Biochemist: The target is a YmaF family protein from Caloranaerobacter: MYPFIRTHIHRYKGKTSYNKGHLHEFRGITSEPIPLWRGHVHFYKGYTTINKKHNHYYMGFTSGPVKVPGGHVHYINGRTSYNKGHSHKYVDKTSKQKYRY

The starting nanobody, numbered sequentially, is: QVQLQESGGGLVQAGGSLRLSCAASGTTLRIILAGWYRQAPGKEREFVAAITLTGQTVYADSVKGRFTISRDNAKNTVYLQMNSLKPEDTAVYYCAVDPDDRGDPEFKLYWGQGTQVTVSS

Structure prediction before any mutation:
Amino acid sequence: MYPFIRTHIHRYKGKTSYNKGHLHEFRGITSEPIPLWRGHVHFYKGYTTINKKHNHYYMGFTSGPVKVPGGHVHYINGRTSYNKGHSHKYVDKTSKQKYRY
Amino acid sequence: QVQLQESGGGLVQAGGSLRLSCAASGTTLRIILAGWYRQAPGKEREFVAAITLTGQTVYADSVKGRFTISRDNAKNTVYLQMNSLKPEDTAVYYCAVDPDDRGDPEFKLYWGQGTQVTVSS
Repeated sequence: MYPFIRTHIHRYKGKTSYNKGHLHEFRGITSEPIPLWRGHVHFYKGYTTINKKHNHYYMGFTSGPVKVPGGHVHYINGRTSYNKGHSHKYVDKTSKQKYRY
Repeated sequence: QVQLQESGGGLVQAGGSLRLSCAASGTTLRIILAGWYRQAPGKEREFVAAITLTGQTVYADSVKGRFTISRDNAKNTVYLQMNSLKPEDTAVYYCAVDPDDRGDPEFKLYWGQGTQVTVSS
């Protein structure tokens, strides 16, 4: 039996790496939890802001939960889609959990 | 409406293999996330595996090394190759998908009706 996990989401916002002389910003919320035997992960997806007349798509799974005072956070880490001949890296720490209530 | 058609379930001896398929239709949207869940009698539905459009995967610990999720984006179809099956893998297996982003901050999973997998000893 998997442990019960109260449904929740996390918010995130950040900046991509520089590449081709610019960066983009990104923000969003995660999916609800995907429970695993030893914690959970979240799926995330979105689009970056437009800069230099283009944007990028991104998606992935978070890290497992990282305990902090008052709850837990996750890390997102990945690379955006290619567009205009390049992509960007990103890494960010989410907010603490926001319960769906 | 996204429609999901699961296939490939059945009865198999322990140690055997099955390949489940889940074909998505009724949409032109890309499937951004697809996965498999399972539910054994008297138990809650549990996560098995998921794959993103870009090929990232996650597996439940109980199936790592034995199950492989894959996808064919041209056919909007997701597969679960199940090897070294055990009696505890007996369950109804459900496909679930999240289609292309519509700017909605909430994820919405569409679910199939399930396909029975029975592993005899």

Structural biologist: Every structure here, and every gain, loss or tie in binding, is computed rather than measured.

Biochemist: Is Leu53→Tyr, in the binder's CDR2, likely to strengthen binding?

Structural biologist: No, it is probably neutral. Leucine and tyrosine both rest against target Met59, so the ring appears to add little here. The parent sequence stays.

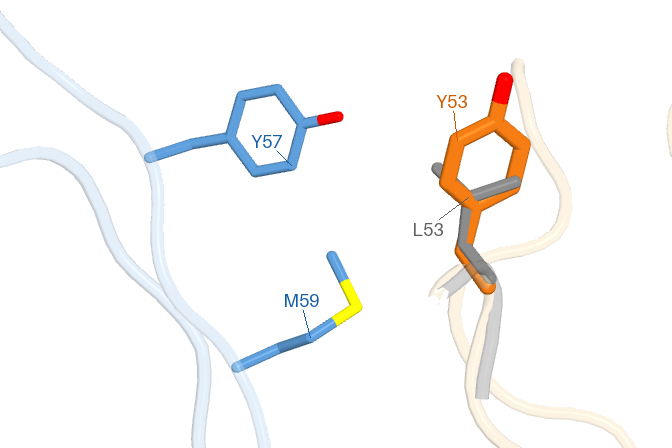
Leu53→Tyr near target Tyr57 and Met59, with the old side chain gray, the new one orange and target residues blue. These views use one predicted model apiece and draw its polar contacts as dashes; the description keeps to bonds found in a majority of the models.

Biochemist: Is the Arg30→Ser variant, in CDR1, a stronger binder?

Structural biologist: No, it is predicted to be weaker, so arginine stays. Arg30 only grazes target Tyr47, and with serine the complex cannot be modelled reliably. Arginine's reach or charge may matter, but so faint a contact doesn't explain the loss.

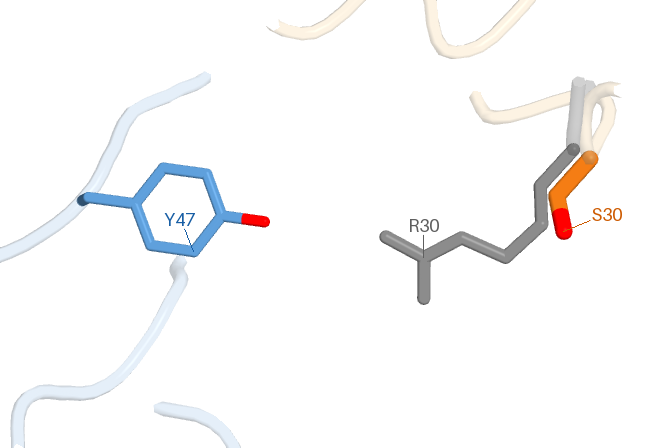
Arg30→Ser beside target Tyr47.

Biochemist: Compared with the parent sequence, does Val58→Leu in CDR2 improve binding?

Structural biologist: Yes, predicted binding improves. Valine touches target Leu36 and Phe61. Leucine keeps Phe61 and trades Leu36 for Ile34 and Val41, while binder Gln56 slips off Phe61. The longer side chain probably fills this hydrophobic patch better. This becomes the parent sequence.

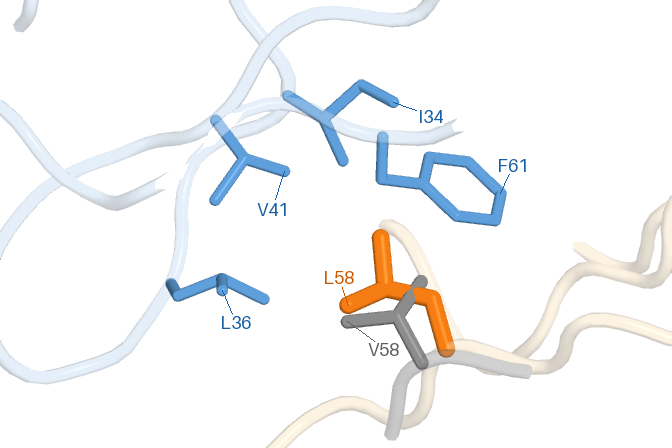
Val58→Leu among target Ile34, Leu36, Val41 and Phe61.

Biochemist: With Leu58 in place, is Leu53→Tyr better, worse or the same?

Structural biologist: The same, by prediction. Either residue lies against target Met59. Binder Ala50 gains contact with target Phe61 and binder Arg102 loses target Tyr47, with no evident net benefit. Leucine remains.

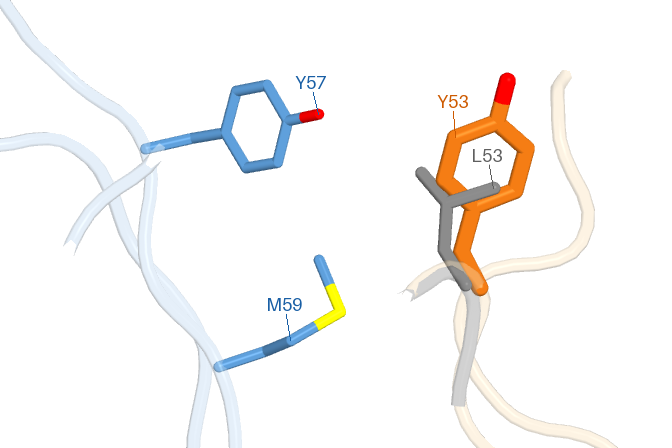
Leu53→Tyr near target Tyr57 and Met59.

Biochemist: Is Tyr59→Thr, also in CDR2, likely to strengthen binding?

Structural biologist: No, it is probably neutral and isn't kept. Both side chains merely brush target Leu36, although binder Leu58 now reaches that residue. The ring seems to contribute little to the interface.

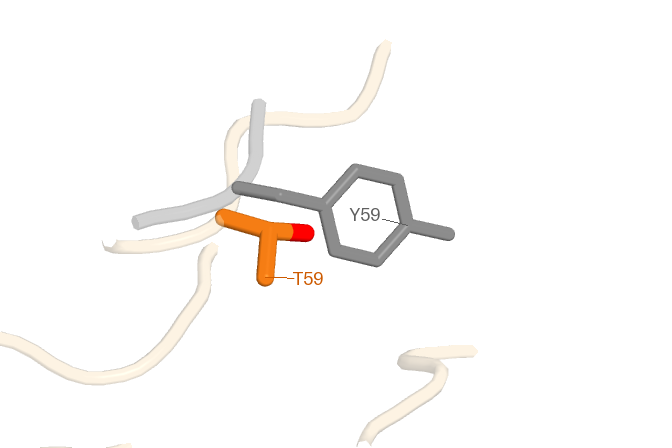
Tyr59→Thr, with no target residue close enough to draw.

Biochemist: Is the Gln56→Tyr variant, in the same loop, a stronger binder?

Structural biologist: No, it is predicted to be far weaker, and is dropped. Glutamine hydrogen-bonds to the backbone of target Met59, whereas tyrosine lies against target Phe61. Binder Glu46 picks up target Tyr2, but binder Leu58 loses target Ile34 and binder Arg102 loses target Tyr47. Such scattered changes suggest that the bulky, rigid ring shifts how the nanobody sits.

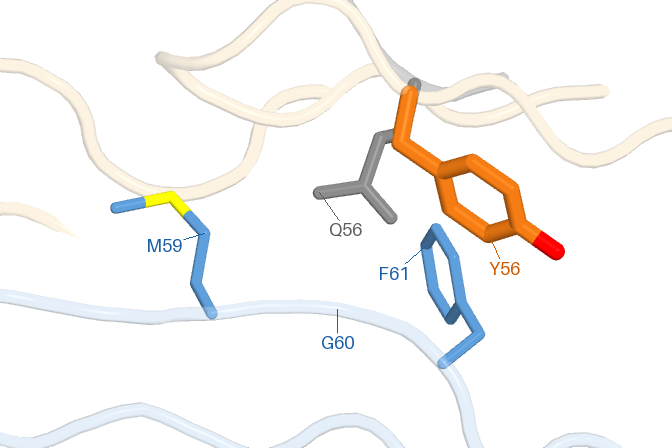
Gln56→Tyr beside target Met59, Gly60 and Phe61.

Biochemist: Does Thr57→Tyr, next door, improve on the parent sequence?

Structural biologist: No, modelled binding is on a par, so threonine stays. Either residue only skims target Phe61, and binder Leu58 adds target Leu36. This side chain probably points away from the interface, leaving room for a ring but no use for it.

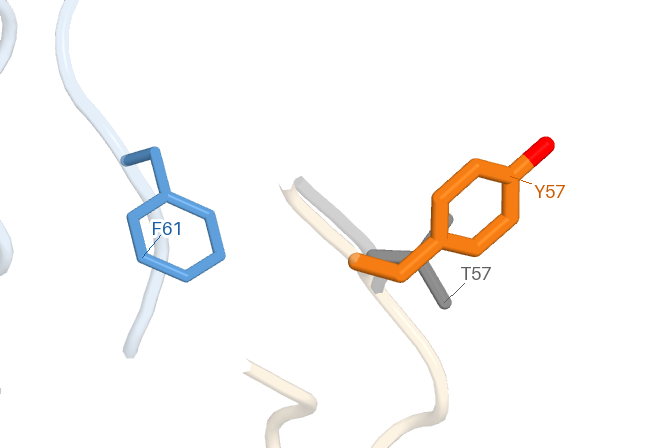
Thr57→Tyr near target Phe61.

Biochemist: Is Leu33→Val in CDR1 better, worse or the same?

Structural biologist: The prediction is about the same, and leucine is retained. It spans target Phe43 and Phe61, while the shorter valine reaches only Phe43. Binder Ala50 gains contact with Phe61, which may compensate.

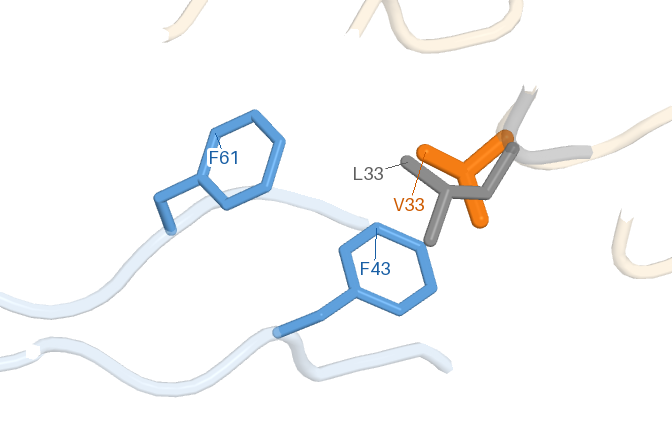
Leu33→Val beside target Phe43 and Phe61.

Biochemist: Is Phe107→Trp, in CDR3, likely to strengthen binding?

Structural biologist: No, it is probably neutral. Phenylalanine covers target Thr30, Ser31, Phe43, Tyr44 and Lys45. Tryptophan gives up Tyr44 and Lys45 but hydrogen-bonds to the Thr30 backbone, apparently an even exchange. Phenylalanine stays.

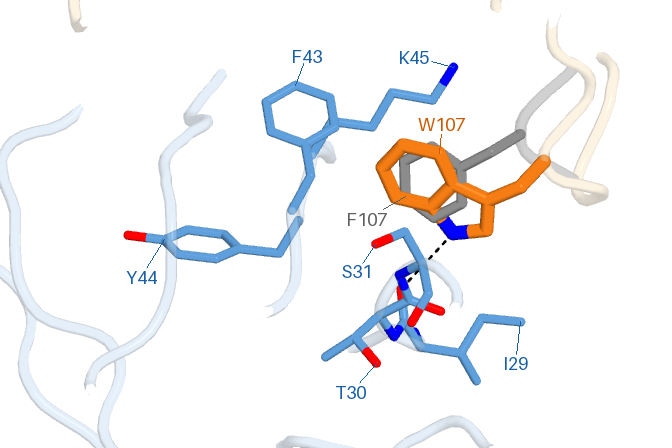
Phe107→Trp among target Ile29, Thr30, Ser31, Phe43, Tyr44 and Lys45.

Biochemist: Is the Thr52→Ser variant, in CDR2, a stronger binder?

Structural biologist: No, it is expected to bind about as well, and isn't adopted. Threonine meets target Phe43, Met59 and Phe61, and serine, lacking the methyl group, loses Phe61. Binder Gln56 gains Phe61 and binder Leu58 gains target Leu36, perhaps making up the difference.

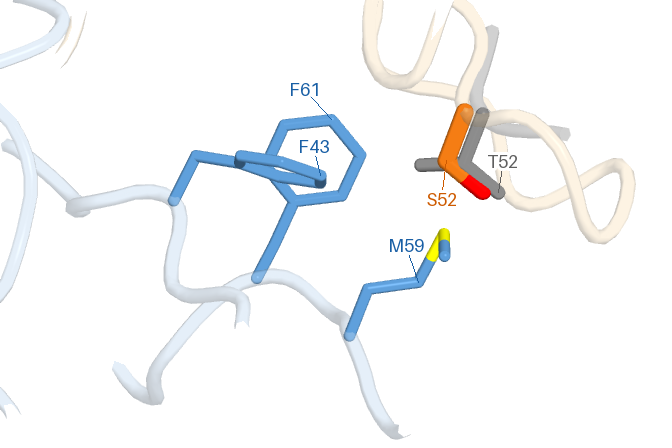
Thr52→Ser beside target Phe43, Met59 and Phe61.

Biochemist: Compared with the parent sequence, does Ile32→Asp in CDR1 improve binding?

Structural biologist: Yes, computed binding improves. Isoleucine sits against target Phe43, Lys45 and Met59. Aspartate lets go of Phe43, keeps the others and forms a salt bridge with Lys45, although binder Asp100 and Arg102 both lose target Tyr47. A small polar residue may suit the lysine's charged surroundings better than a hydrophobic one. Asp32 joins Leu58 in the parent sequence.

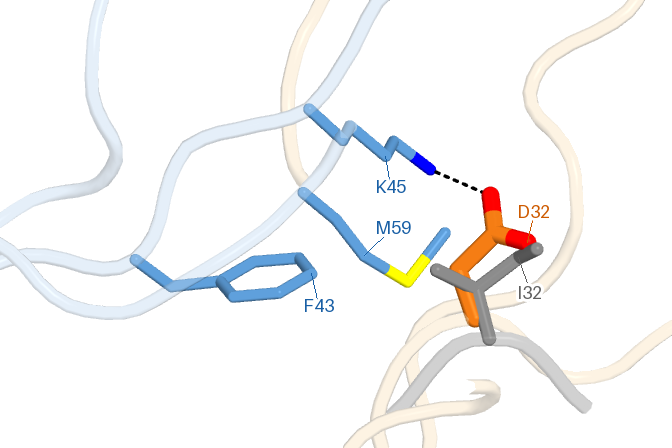
Ile32→Asp beside target Phe43, Lys45 and Met59.

Biochemist: Is Gln56→Met better, worse or the same?

Structural biologist: The same, as modelled, so glutamine stays. Methionine gives up the hydrogen bond to the target's Met59 backbone, keeps contact with Phe61 and adds Gly60. That bond therefore looks replaceable, and tyrosine's trouble here was more likely its shape, since glutamine and methionine are both slender and flexible.

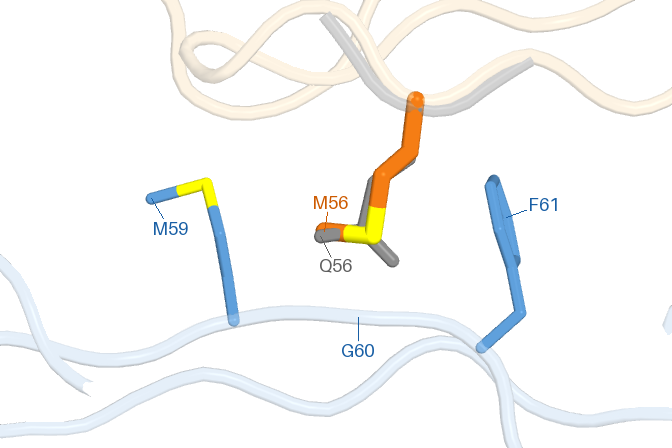
Gln56→Met beside target Met59, Gly60 and Phe61.

Biochemist: Is Asp32→Ser likely to strengthen binding?

Structural biologist: No, it is probably neutral, and aspartate remains. Serine loses target Lys45 and Met59, salt bridge included, and touches Phe43 instead. Meanwhile binder Asp100 regains its hydrogen bond to target Tyr47, and binder Arg102 settles against that ring again. The salt bridge seems dispensable when those contacts return.

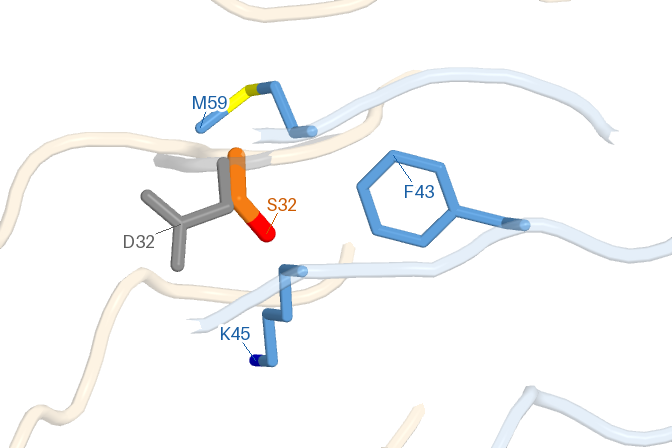
Asp32→Ser beside target Phe43, Lys45 and Met59.

Biochemist: Is the Ala50→Pro variant, in CDR2, a stronger binder?

Structural biologist: No, it is predicted to be weaker, so alanine stays. Proline makes fuller contact with target Phe61, which alanine only brushes, but binder Leu58 loses target Ile34 and Val41. Proline restricts the backbone and lacks an amide hydrogen, so it may distort the support for Leu58.

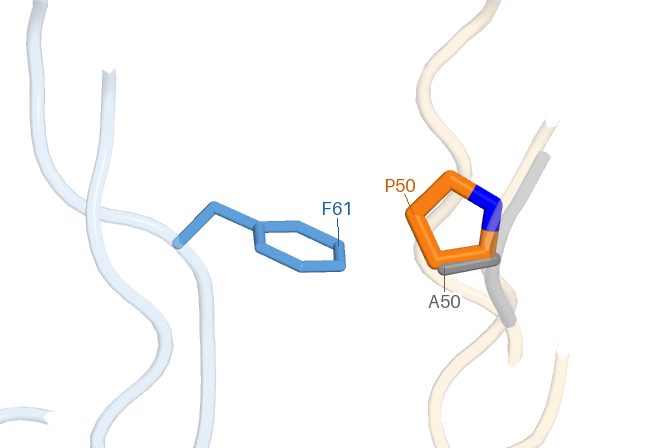
Ala50→Pro beside target Phe61.

Biochemist: Does Asp32→Thr improve on the parent sequence?

Structural biologist: No, predicted binding is on a par, and aspartate is kept. Threonine touches target Phe43, Lys45 and Met59 without a salt bridge, and binder Asp100 and Arg102 again recover target Tyr47. As serine and threonine both match aspartate, small size and polarity may matter more than charge.

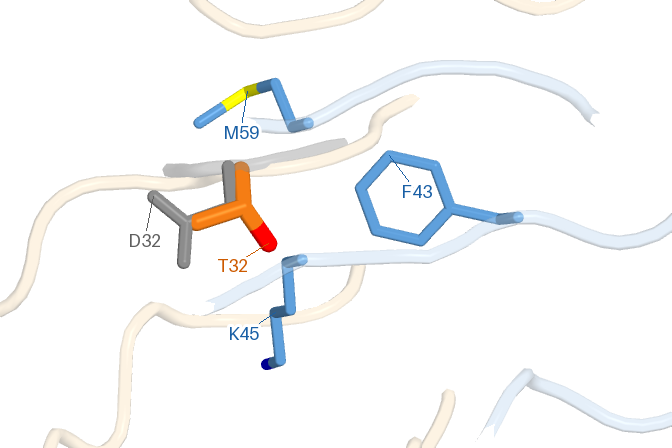
Asp32→Thr beside target Phe43, Lys45 and Met59.

Biochemist: Is Leu33→Trp better, worse or the same?

Structural biologist: Worse, by prediction, so leucine stays. Tryptophan contacts the same target residues, Phe43 and Phe61, and binder Asp100 even gains a hydrogen bond to target Tyr47. The contacts don't explain the drop, but with valine tolerated, crowding by the large ring is plausible.

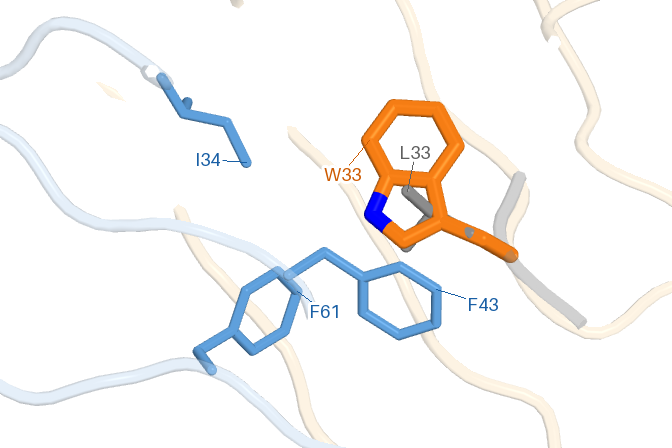
Leu33→Trp near target Ile34, Phe43 and Phe61.

Biochemist: Is Leu58→Tyr likely to strengthen binding?

Structural biologist: No, it probably weakens it greatly, and is discarded. In the current parent sequence, leucine nestles among target Ile34, Leu36, Val41 and Phe61. Tyrosine loses Ile34, and binder framework residue Phe47 loses Leu36. The patch seems to want more reach than valine offers, without a broad ring and its polar hydroxyl.

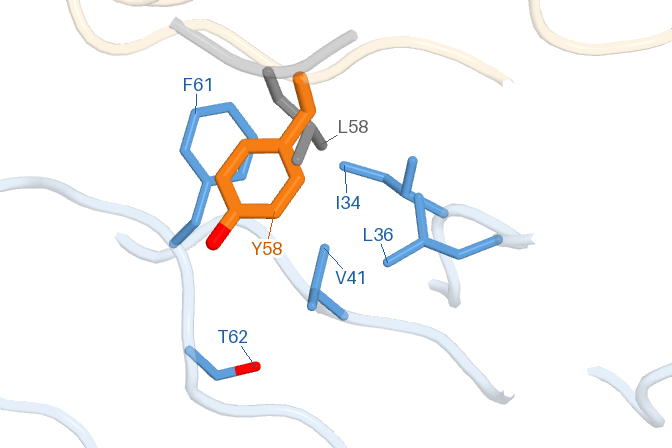
Leu58→Tyr among target Ile34, Leu36, Val41, Phe61 and Thr62.

Biochemist: With Asp32 and Leu58 both present, is the Leu53→Tyr variant a stronger binder?

Structural biologist: Yes, it is predicted to be stronger, and it is kept. Leucine and tyrosine both contact target Tyr57 and Met59, so the changes lie in CDR3. Binder Asp100 hydrogen-bonds to target Tyr47, binder Pro105 meets target Lys45 and binder Phe107 reaches target Ile29, while binder Glu106 loses its salt bridge to target Arg100. This substitution was neutral in both backgrounds with Ile32, so its benefit appears to depend on Asp32, perhaps through a subtle repositioning of the loops.

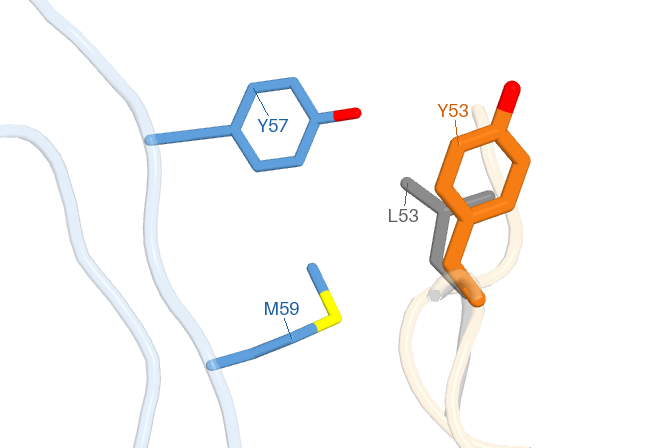
Leu53→Tyr beside target Tyr57 and Met59.

Biochemist: Which design comes out best overall?

Structural biologist: The one combining Ile32→Asp, Leu53→Tyr and Val58→Leu. It is predicted to bind far better than the starting nanobody, with a confidently modelled interface.

Its sequence is: QVQLQESGGGLVQAGGSLRLSCAASGTTLRIDLAGWYRQAPGKEREFVAAITYTGQTLYADSVKGRFTISRDNAKNTVYLQMNSLKPEDTAVYYCAVDPDDRGDPEFKLYWGQGTQVTVSS

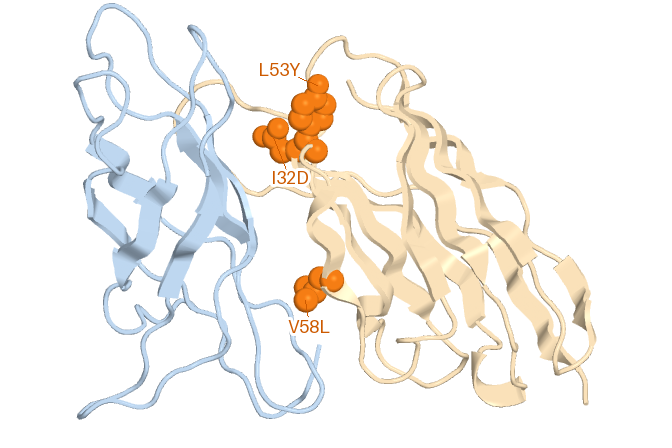
The final complex, with the target pale blue, the binder pale orange and side chains that differ from the start as orange spheres.

Biochemist: What does this target want from a binder?

Structural biologist: The predictions favor well-fitted, medium-sized side chains over the target's hydrophobic strand residues Val41, Phe43, Met59 and Phe61 and the neighboring loop residues Ile34 and Leu36. Binder position 58 does best with leucine, alongside framework Phe47. Position 33 takes leucine or valine, 52 threonine or serine, and 56 a flexible glutamine or methionine.

Around target Lys45 and Tyr47, they favor polar partners. Binder position 32 suits aspartate, serine or threonine. In the final model, binder Asp32, Asp98 and Asp101 form salt bridges with Lys45, while binder Arg30 and Asp100 hydrogen-bond to Tyr47. An aromatic residue at binder position 107 covers the target's surface around Thr30 and Phe43, and tyrosine at 53 is favored once Asp32 is present. Binder positions 57 and 59 appear to matter little.

The substitutions to avoid, by these predictions, are large rings at binder positions 33, 56 and 58, proline at 50 and serine in place of Arg30. Above all, the predictions favor keeping binder Leu58 seated in its hydrophobic patch, since both of the largest losses break the contact between position 58 and target Ile34.